Side-chain choices for a nanobody against a scytalone dehydratase-like protein

How can a binder cover exposed hydrophobic side chains while satisfying the acids and amides scattered among them? That is the problem at this site on a scytalone dehydratase-like domain-containing protein from sordariomyceta. All structures and outcomes here are computer predictions, and none has been measured.

Target sequence: MAKQPSFQDIIGCQAALYEWAESYDTKDWERLSKIVAPVLRIDYRSFLNMLWEEMPAEQFIAMASDQNVLGNKRLKTQHLVGVTKWVQTSENEITGYHQMRVAHQRYKDDELKEVEIKGHAHGKGTVWYRRVDEVWKFAGIEPDIRWGEYDHEKIFERHE

Starting nanobody sequence: EVQLVESGGGLVQPGGSLRLSCAASGFEFKVSIMYWVRQAPGKGLEWVSEIFSLSGKTKYPDSVKGRFTISRDNAKNTLYLQMNSLRPEDTAVYYCAKGSVFNFSRESLYRGQGTLVTVSS

Modelled complex:
């Protein structure tokens, strides 16, 4: 069994995770760029059938900030992260197994008053962390969406 | 709504130079990976250049490497392609492009209407 990380290292990973969630939920992509590792493992096989073993950080940020994804200014989200199991896999690598719920609400127009659609994802997120220049960085994610609430499957559908 | 508007095309003699511009709006340009692609008469789309947002790293296929230079101005939301030592085979409609990576089951590429470059004597 891999060893449990030190308390200090767990605090470092939690800091990166908070910056990831907050950057996503406030659409602050420059903030996100400061806490992601240069290369990430992005495992979206559970819902997109896609895996990137070594995605450059700039591609990861470009994907998340896309106007059809979180860059949609009419889409509000909350990435809620719960209790975590921590495993240190090497001196510079930690894995977090996170209970997660992501709320999504898309509005009809830029006034953000009338809801068009809502949908929430429930499940687990596996997040990889890597120590880079003595700072723990967000280095990848594998969502395991176990079920969706409301119209979750339609949140990111393309509209003309 | 993504808008990409190319300009700067025209007629040029072999060996000449031309600079293309692309005005971008409707997305977070400064963190987006941007591309130039082209379509010669009767041919499919051909990748011509790629520029990363933060590092500024660029990539080119062998057919244009050393002759074409992609650049960006994030303050003006503008993408550029400097084309030098132009050849007749560079004749094409040139498009500024932004990829969509979320919807991989369908080929999707946000591009403008293009600007025609004709290289002939």
């Amino acid at each position: 069994m891999a060893k449990q990380p030190s308390f200090q290292d767990i605090i470092g990973c939690q800091a990166a995770l908070y910056e990831w969630a907050e950057s996503y939920d406030t659409k602050d992509w420059e903030r996100l760029s400061k806490i992601v590792a240069p290369v990430l493992r992005i495992d979206y096989r559970s819902f997109l059938n896609m895996l990137w073993e070594e995605m450059p950080a700039e591609q990861f940020i470009a994907m998340a900030s896309d106007q059809n994804v979180l860059g949609n200014k009419r889409l509000k989200t909350q990435h809620l992260v719960g209790v975590t199991k921590w495993v240190q896999t090497s001196e510079n690598e930690i894995t977090g197994y996170h209970q997660m719920r992501v709320a999504h609400q898309r509005y009809k127009d830029d006034e953000l008053k009338e809801v068009e659609i809502k949908g929430h994802a429930h499940g687990k997120g596996t997040v990889w962390y890597r120590r880079v220049d003595e700072v723990w960085k967000f280095a990848g994610i594998e969502p395991d969406i176990r079920w969706g609430e409301y119209d979750h499957e339609k949140i990111f559908e393309r509209h003309e | 709504e993504v808008q990409l508007v190319e300009s700067g095309g025209g007629l040029v003699q072999p060996g000449g130079s031309l600079r293309l511009s692309c005005a971008a709006s409707g997305f977070e340009f400064k963190v987006s990976i941007m591309y130039w692609v082209r379509q010669a008469p009767g041919k499919g789309l051909e990748w011509v250049s790629e520029i990363f947002s933060l590092s500024g790293k660029t990539k080119y296929p062998d057919s244009v490497k050393g002759r074409f230079t992609i650049s960006r101005d994030n303050a003006k939301n503008t993408l550029y392609l400097q084309m030098n030592s132009l050849r007749p085979e560079d004749t094409a409609v040139y498009y500024c492009a932004k990829g969509s990576v979320f919807n991989f089951s369908r080929e999707s590429l946000y591009r403008g209407q293009g600007t025609l470059v004709t290289v002939s004597s």

Numbering runs sequentially along each chain, with no antibody scheme. The target's helices present Trp29, Glu30 and a stretch from Glu58 to Ser65, while its loops add residues such as Leu48, Pro56, Asp66 and Val69. The binder meets them mainly with its three variable loops, CDR1, CDR2 and CDR3. Each design edits the running best, initially the starting nanobody, and is ranked against it.

1. Q: What comes of changing valine 31 to tyrosine in CDR1 and valine 101 to proline in CDR3?

A: The design ranks far better and becomes the running best. Tyr31 keeps valine's contacts with target Trp29 and Ile61, and also reaches Glu30, hydrogen bonding to its backbone. Pro101 trades target Met63 for Asp66 and Val69. Elsewhere, binder Phe27, Glu28 and Ser53 gain contacts, while Tyr110 loses a hydrogen bond. Greater reach and a stiffer loop may both contribute.

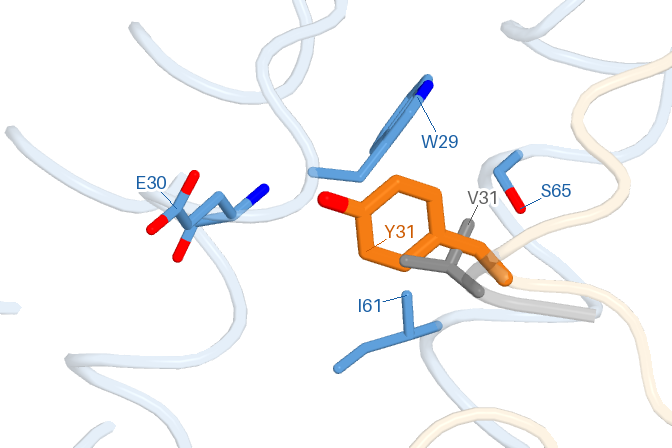
Valine 31 to tyrosine, with the old side chain gray, the new one orange, and target Trp29, Glu30, Ile61 and Ser65 blue. Dashes in these pictures mark polar contacts in a single prediction; the text goes by what most predictions agree on, which may be fewer bonds.

2. Q: How does phenylalanine 52 to tryptophan, in CDR2, fare?

A: It ranks better and is carried forward. In the running best, the phenylalanine lies against target Glu58 alone, whereas tryptophan spans Pro56, Glu58 and Gln59. The broader ring probably covers the start of this helix more fully, outweighing a lost hydrogen bond between binder Tyr110 and target Arg158.

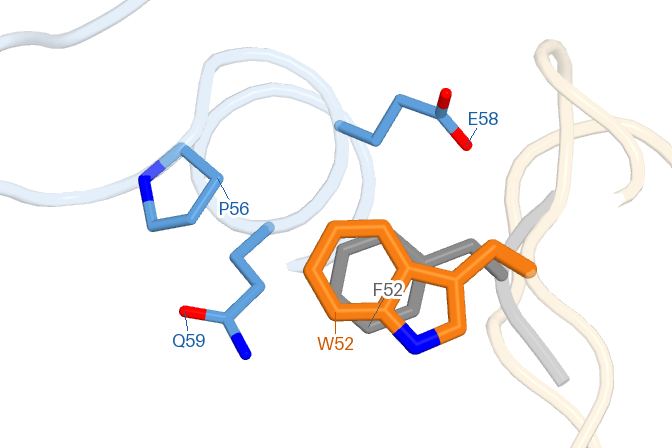
Phenylalanine 52 to tryptophan, beside target Pro56, Glu58 and Gln59.

3. Q: What about phenylalanine 27 to proline, tryptophan 52 to serine and leucine 54 to asparagine?

A: This set ranks far worse, and the binder cannot be placed reliably. In the running best, Phe27 rests on target Gln67, and binder Trp52 and Leu54 both lie against target Glu58. Removing so much nonpolar surface from two loops is a plausible cause.

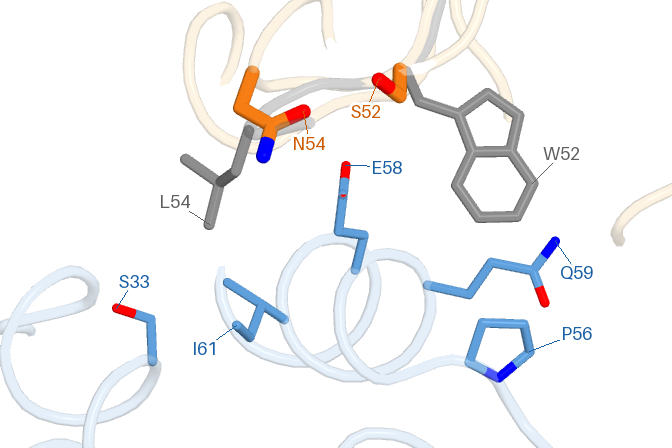
Tryptophan 52 to serine and leucine 54 to asparagine, overlaid on the earlier pose near target Pro56, Glu58 and Gln59.

4. Q: What follows from glutamate 28 to aspartate in CDR1 and phenylalanine 104 to proline in CDR3?

A: The pair ranks worse. Glu28 lies along target Trp29 and Ser65, and the shorter aspartate exchanges that packing for a hydrogen bond to Trp29. Pro104 gives up target Gln59 and Met63 and only grazes Met50. Binder Trp52 also loses target Gln59, so thinner packing may explain the drop.

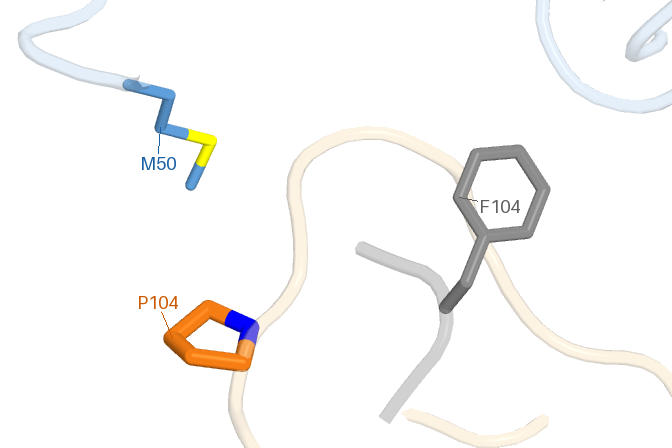
Phenylalanine 104 to proline near target Met50, with the old binder overlaid on the new pose.

5. Q: How do glutamate 28 to aspartate, tryptophan 52 to tyrosine and phenylalanine 104 to asparagine fare together?

A: They rank far worse. Asp28 hardly reaches target Trp29, binder Tyr52 retains only target Glu58, and binder Asn104 merely brushes target Met50. Binder Ser53 loses a hydrogen bond too. All three loops shed contacts, so the blame cannot be assigned to one edit.

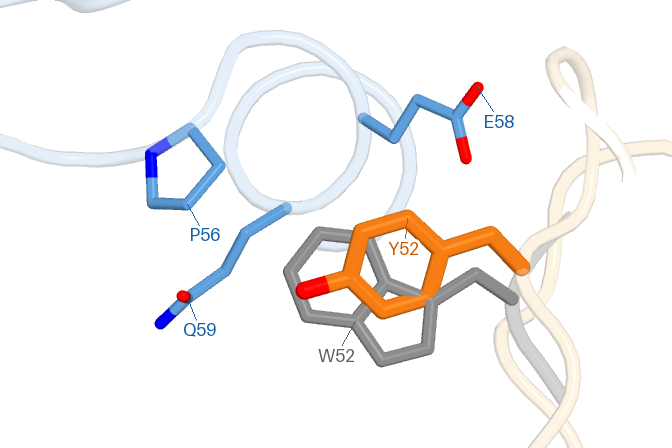
Tryptophan 52 to tyrosine, beside target Pro56, Glu58 and Gln59.

6. Q: What happens with serine 53 to arginine, proline 101 to arginine and phenylalanine 104 to leucine?

A: The design ranks far worse, with no dependable model of the complex. Ser53 normally hydrogen bonds to target Glu58, and binder Pro101 sits against target Asp66. Arginine might seem a natural partner for those acids, but it may be too bulky here. Leucine also replaces the ring that covers target Gln59 and Met63.

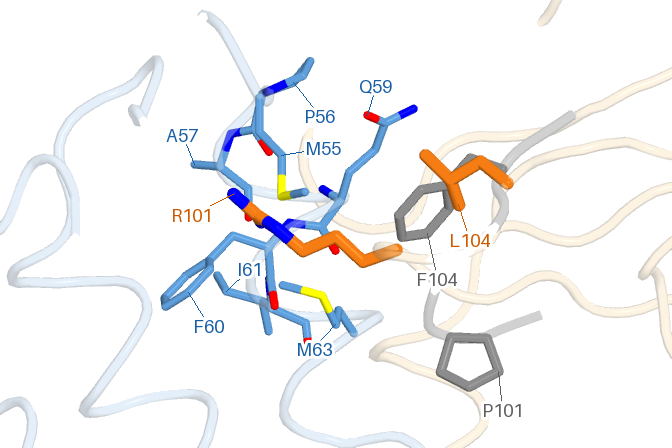
Proline 101 to arginine and phenylalanine 104 to leucine, overlaid on the earlier pose near target Gln59, Phe60 and Met63.

7. Q: What does serine 32 to leucine do in CDR1?

A: On its own it ranks far worse, leaving the binder's position uncertain. Ser32 has no consistent contact with the target, so lost contacts do not explain this. A larger side chain may crowd the loop and displace its neighbours, binder Tyr31 and Ile33.

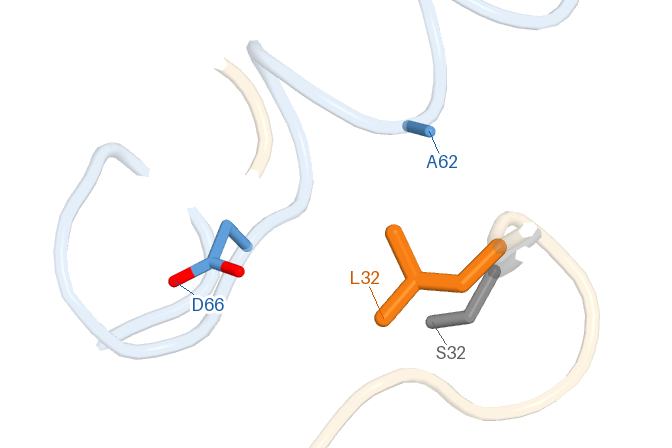
Serine 32 to leucine, overlaid on the earlier pose near target Ala62 and Asp66.

8. Q: Where do isoleucine 33 to methionine, serine 53 to threonine and leucine 54 to tryptophan lead?

A: The design ranks about the same, and the running best stands. Trp54 adds contacts with target Ser33, Ala57 and Ile61, while binder Thr53 keeps the hydrogen bonds to target Glu58. However, binder Met33 only skims target Gln59 and Ala62, and binder Trp52 and Phe104 lose some packing. Gains and losses may cancel.

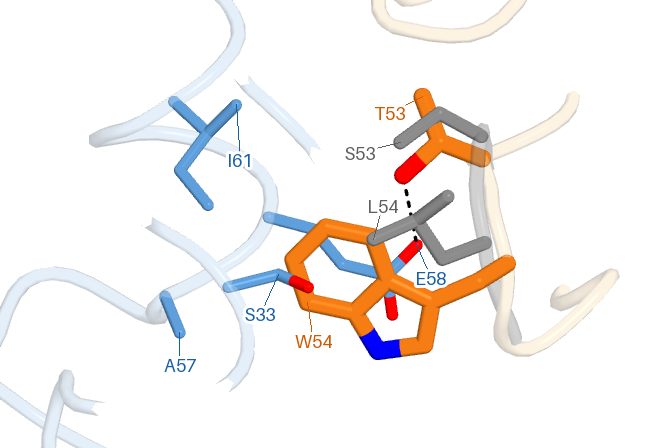
Leucine 54 to tryptophan and serine 53 to threonine, with target Ser33, Ala57, Glu58 and Ile61.

9. Q: What about tyrosine 31 to asparagine, tryptophan 52 to arginine and phenylalanine 102 to aspartate?

A: The combination ranks far worse and yields no trustworthy pose. Each loop loses an aromatic ring. Binder Phe102 normally sits among the target's Tyr44, Leu48, Trp52, Met63 and Val69, a hydrophobic patch where burying a charge should be costly, though the other edits may matter as much.

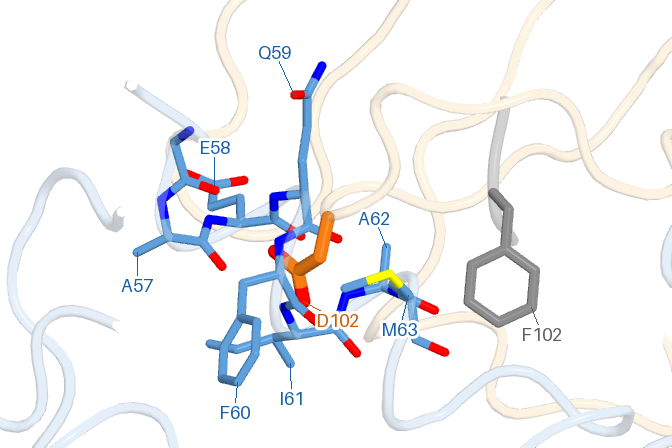
Phenylalanine 102 to aspartate, overlaid on the earlier pose with target Pro56 through Met63.

10. Q: How do tyrosine 31 to glutamate and phenylalanine 102 to methionine compare with the running best?

A: They rank far worse, and the predicted placement is again unreliable. Glutamate would remove the ring from target Trp29 and Ile61 and bring a like charge near Glu30. Methionine stays hydrophobic, but may fill the patch around target Leu48 less well than a rigid ring.

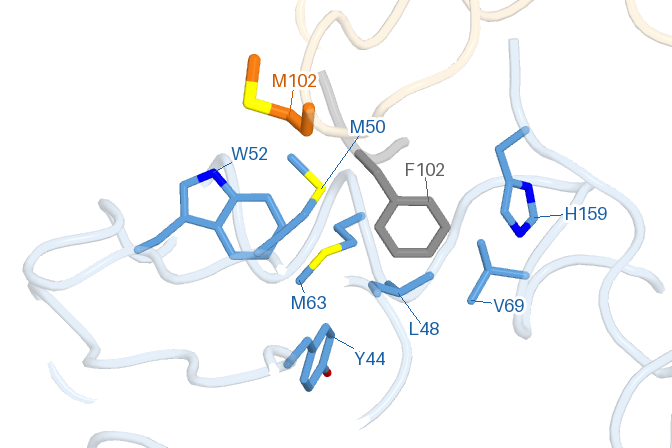
Phenylalanine 102 to methionine, overlaid on the earlier pose among target Tyr44, Leu48, Trp52, Met63 and Val69.

11. Q: What comes of tryptophan 52 to tyrosine with proline 101 to valine?

A: The result ranks far worse. Tyr52 holds target Glu58 but loses Pro56 and Gln59. Binder Val101 leaves target Asp66 and Val69 for a glancing contact with Met63. This fits the first two designs, in which proline and tryptophan accompany gains.

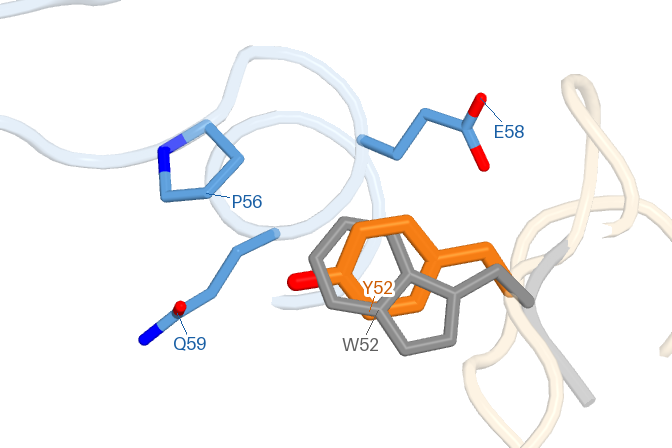
Tryptophan 52 to tyrosine, with target Pro56, Glu58 and Gln59.

12. Q: What does glutamate 28 to glutamine do alone?

A: It ranks worse. Glutamine keeps the contact with target Ser65 but loses Trp29. Since the two side chains are nearly the same size, the negative charge probably matters, perhaps by orienting the residue toward nearby target Lys73.

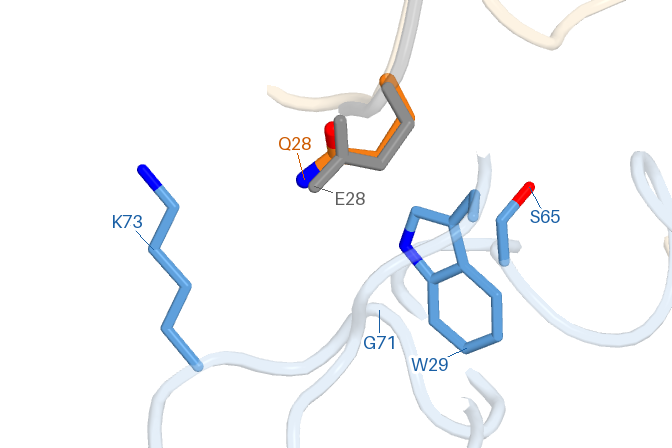
Glutamate 28 to glutamine, with target Trp29, Ser65, Gly71 and Lys73.

13. Q: How does glutamate 28 to threonine fare with arginine 106 to isoleucine, in CDR3?

A: Together they rank far worse. Thr28 hydrogen bonds to the backbone of target Ser65 but no longer lies against Trp29. Binder Trp52 and Phe104 also lose packing. Neither side chain at binder position 106 contacts the target consistently, so contacts leave its share unexplained.

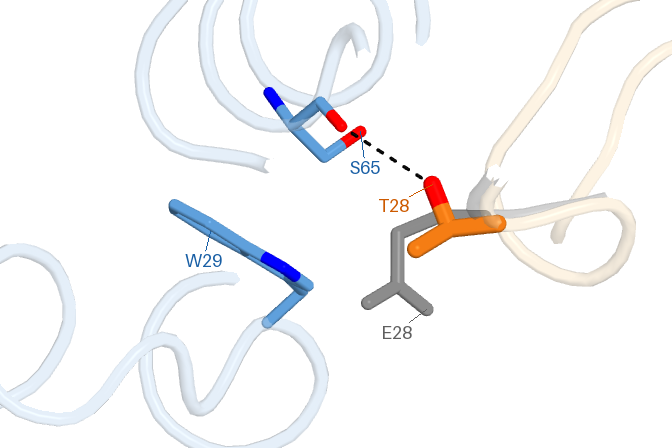
Glutamate 28 to threonine, beside target Trp29 and Ser65.

14. Q: What happens with serine 53 to threonine by itself?

A: The design ranks worse. Unlike in design 8, threonine loses serine's hydrogen bonds to target Glu58 and scarcely meets it. Binder Leu54 stops packing against that glutamate, and binder Phe104 loses target Met63. The added methyl group may shift CDR2 in a way that depends on its neighbours.

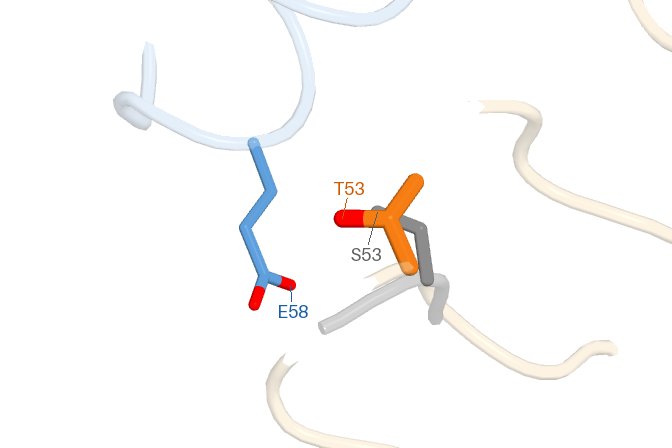
Serine 53 to threonine, beside target Glu58.

15. Q: What about serine 53 to proline, glycine 99 to tryptophan and phenylalanine 104 to asparagine?

A: This design ranks better, and all three edits enter the running best. In CDR3, Gly99 only brushes target Asp66, whereas tryptophan lies across Gln59, Ala62 and Met63. Binder Asn104 withdraws from that same helix face, and binder Pro53 rests on target Glu58 without serine's hydrogen bonds. The new ring plausibly takes over Phe104's role and offsets some packing lost by binder Tyr31 and Phe102, but no design tests it alone.

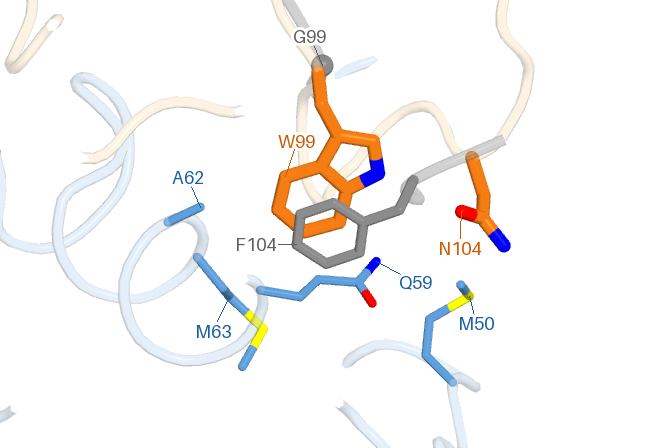
Phenylalanine 104 to asparagine and glycine 99 to tryptophan near target Met50, Gln59, Ala62 and Met63, with the old binder overlaid on the new pose.

16. Q: What follows from tryptophan 52 to tyrosine, proline 53 to asparagine and tryptophan 99 to phenylalanine?

A: The trio ranks far worse. Phe99 reaches the same target residues as tryptophan, and Asn53 adds a hydrogen bond to the backbone of target Glu58. But binder Tyr52 again loses target Pro56 and Gln59, and binder Glu28 loses target Ser65. Tyrosine is a likely contributor, although it never appears without other edits.

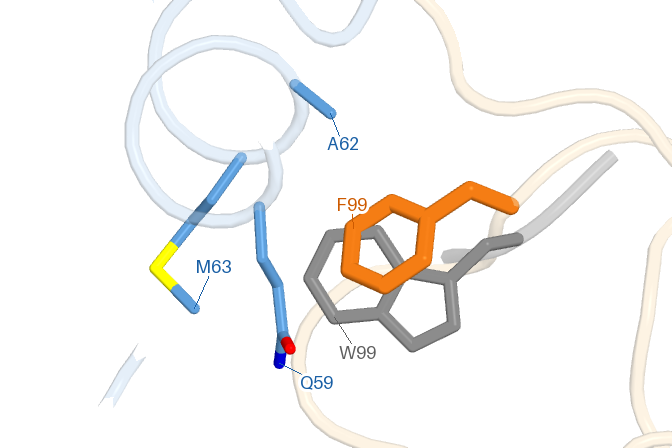
Tryptophan 99 to phenylalanine, with target Gln59, Ala62 and Met63.

17. Q: How do glutamate 28 to asparagine and serine 100 to asparagine fare?

A: They rank worse. In the running best, Glu28 lies on target Trp29 and Ser65 and forms a salt bridge with Lys73. The shorter, neutral asparagine keeps only Ser65, hydrogen bonding to its backbone. In CDR3, Asn100 loses serine's faint contact with target Asp66. The losses at position 28 seem the likelier cause.

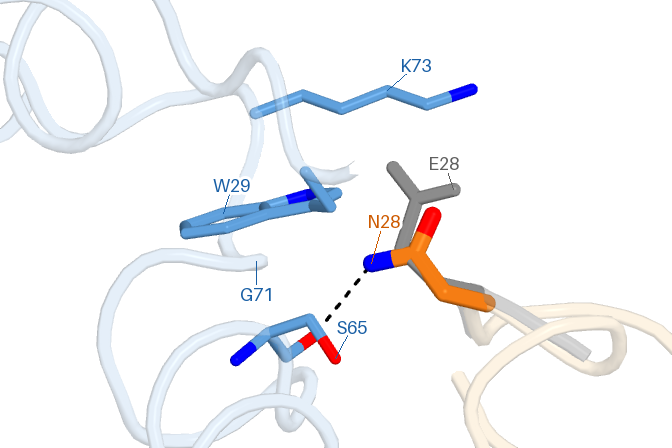
Glutamate 28 to asparagine, with target Trp29, Ser65, Gly71 and Lys73.

Design 15 is the best overall. It ranks far better than the start, and its interface is predicted with confidence. It carries Tyr31 and Pro101 from design 1, Trp52 from design 2, and its own Pro53, Trp99 and Asn104.

Final sequence: EVQLVESGGGLVQPGGSLRLSCAASGFEFKYSIMYWVRQAPGKGLEWVSEIWPLSGKTKYPDSVKGRFTISRDNAKNTLYLQMNSLRPEDTAVYYCAKWSPFNNSRESLYRGQGTLVTVSS

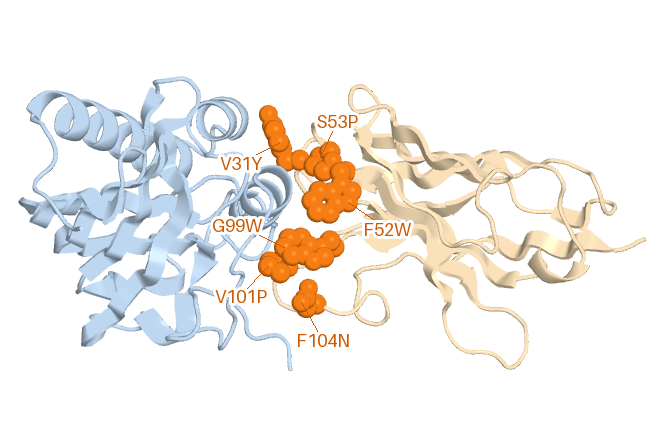
The final complex, with the target pale blue, the binder pale orange and side chains that differ from the start as orange spheres.

What does this target want from a binder? The predictions favor broad aromatic cover from all three loops: Tyr31 on target Trp29 and Ile61; binder Trp52 across target Pro56, Glu58 and Gln59; and binder Phe102 against target Leu48 and Val69. They also favor a ring over target Gln59 and Met63, which the best design supplies with Trp99, close to a compact Pro101. Among these choices, only binder Trp52 is supported by a single edit.

Polar partners complete the predicted interface. Binder position 28 favors glutamate, with the length to reach target Trp29 and the charge to pair with Lys73. The backbone of binder Leu54 and both backbone and side chain of Ser55 hydrogen bond to target Glu58. Binder Lys98, which is never varied, pairs with target Asp66.

The predictions argue against leucine at binder position 32, threonine alone at 53, and shorter or neutral side chains at 28. Combined edits further suggest avoiding smaller residues at 52, arginines at 53 and 101, and loss of the rings at 31 and 102.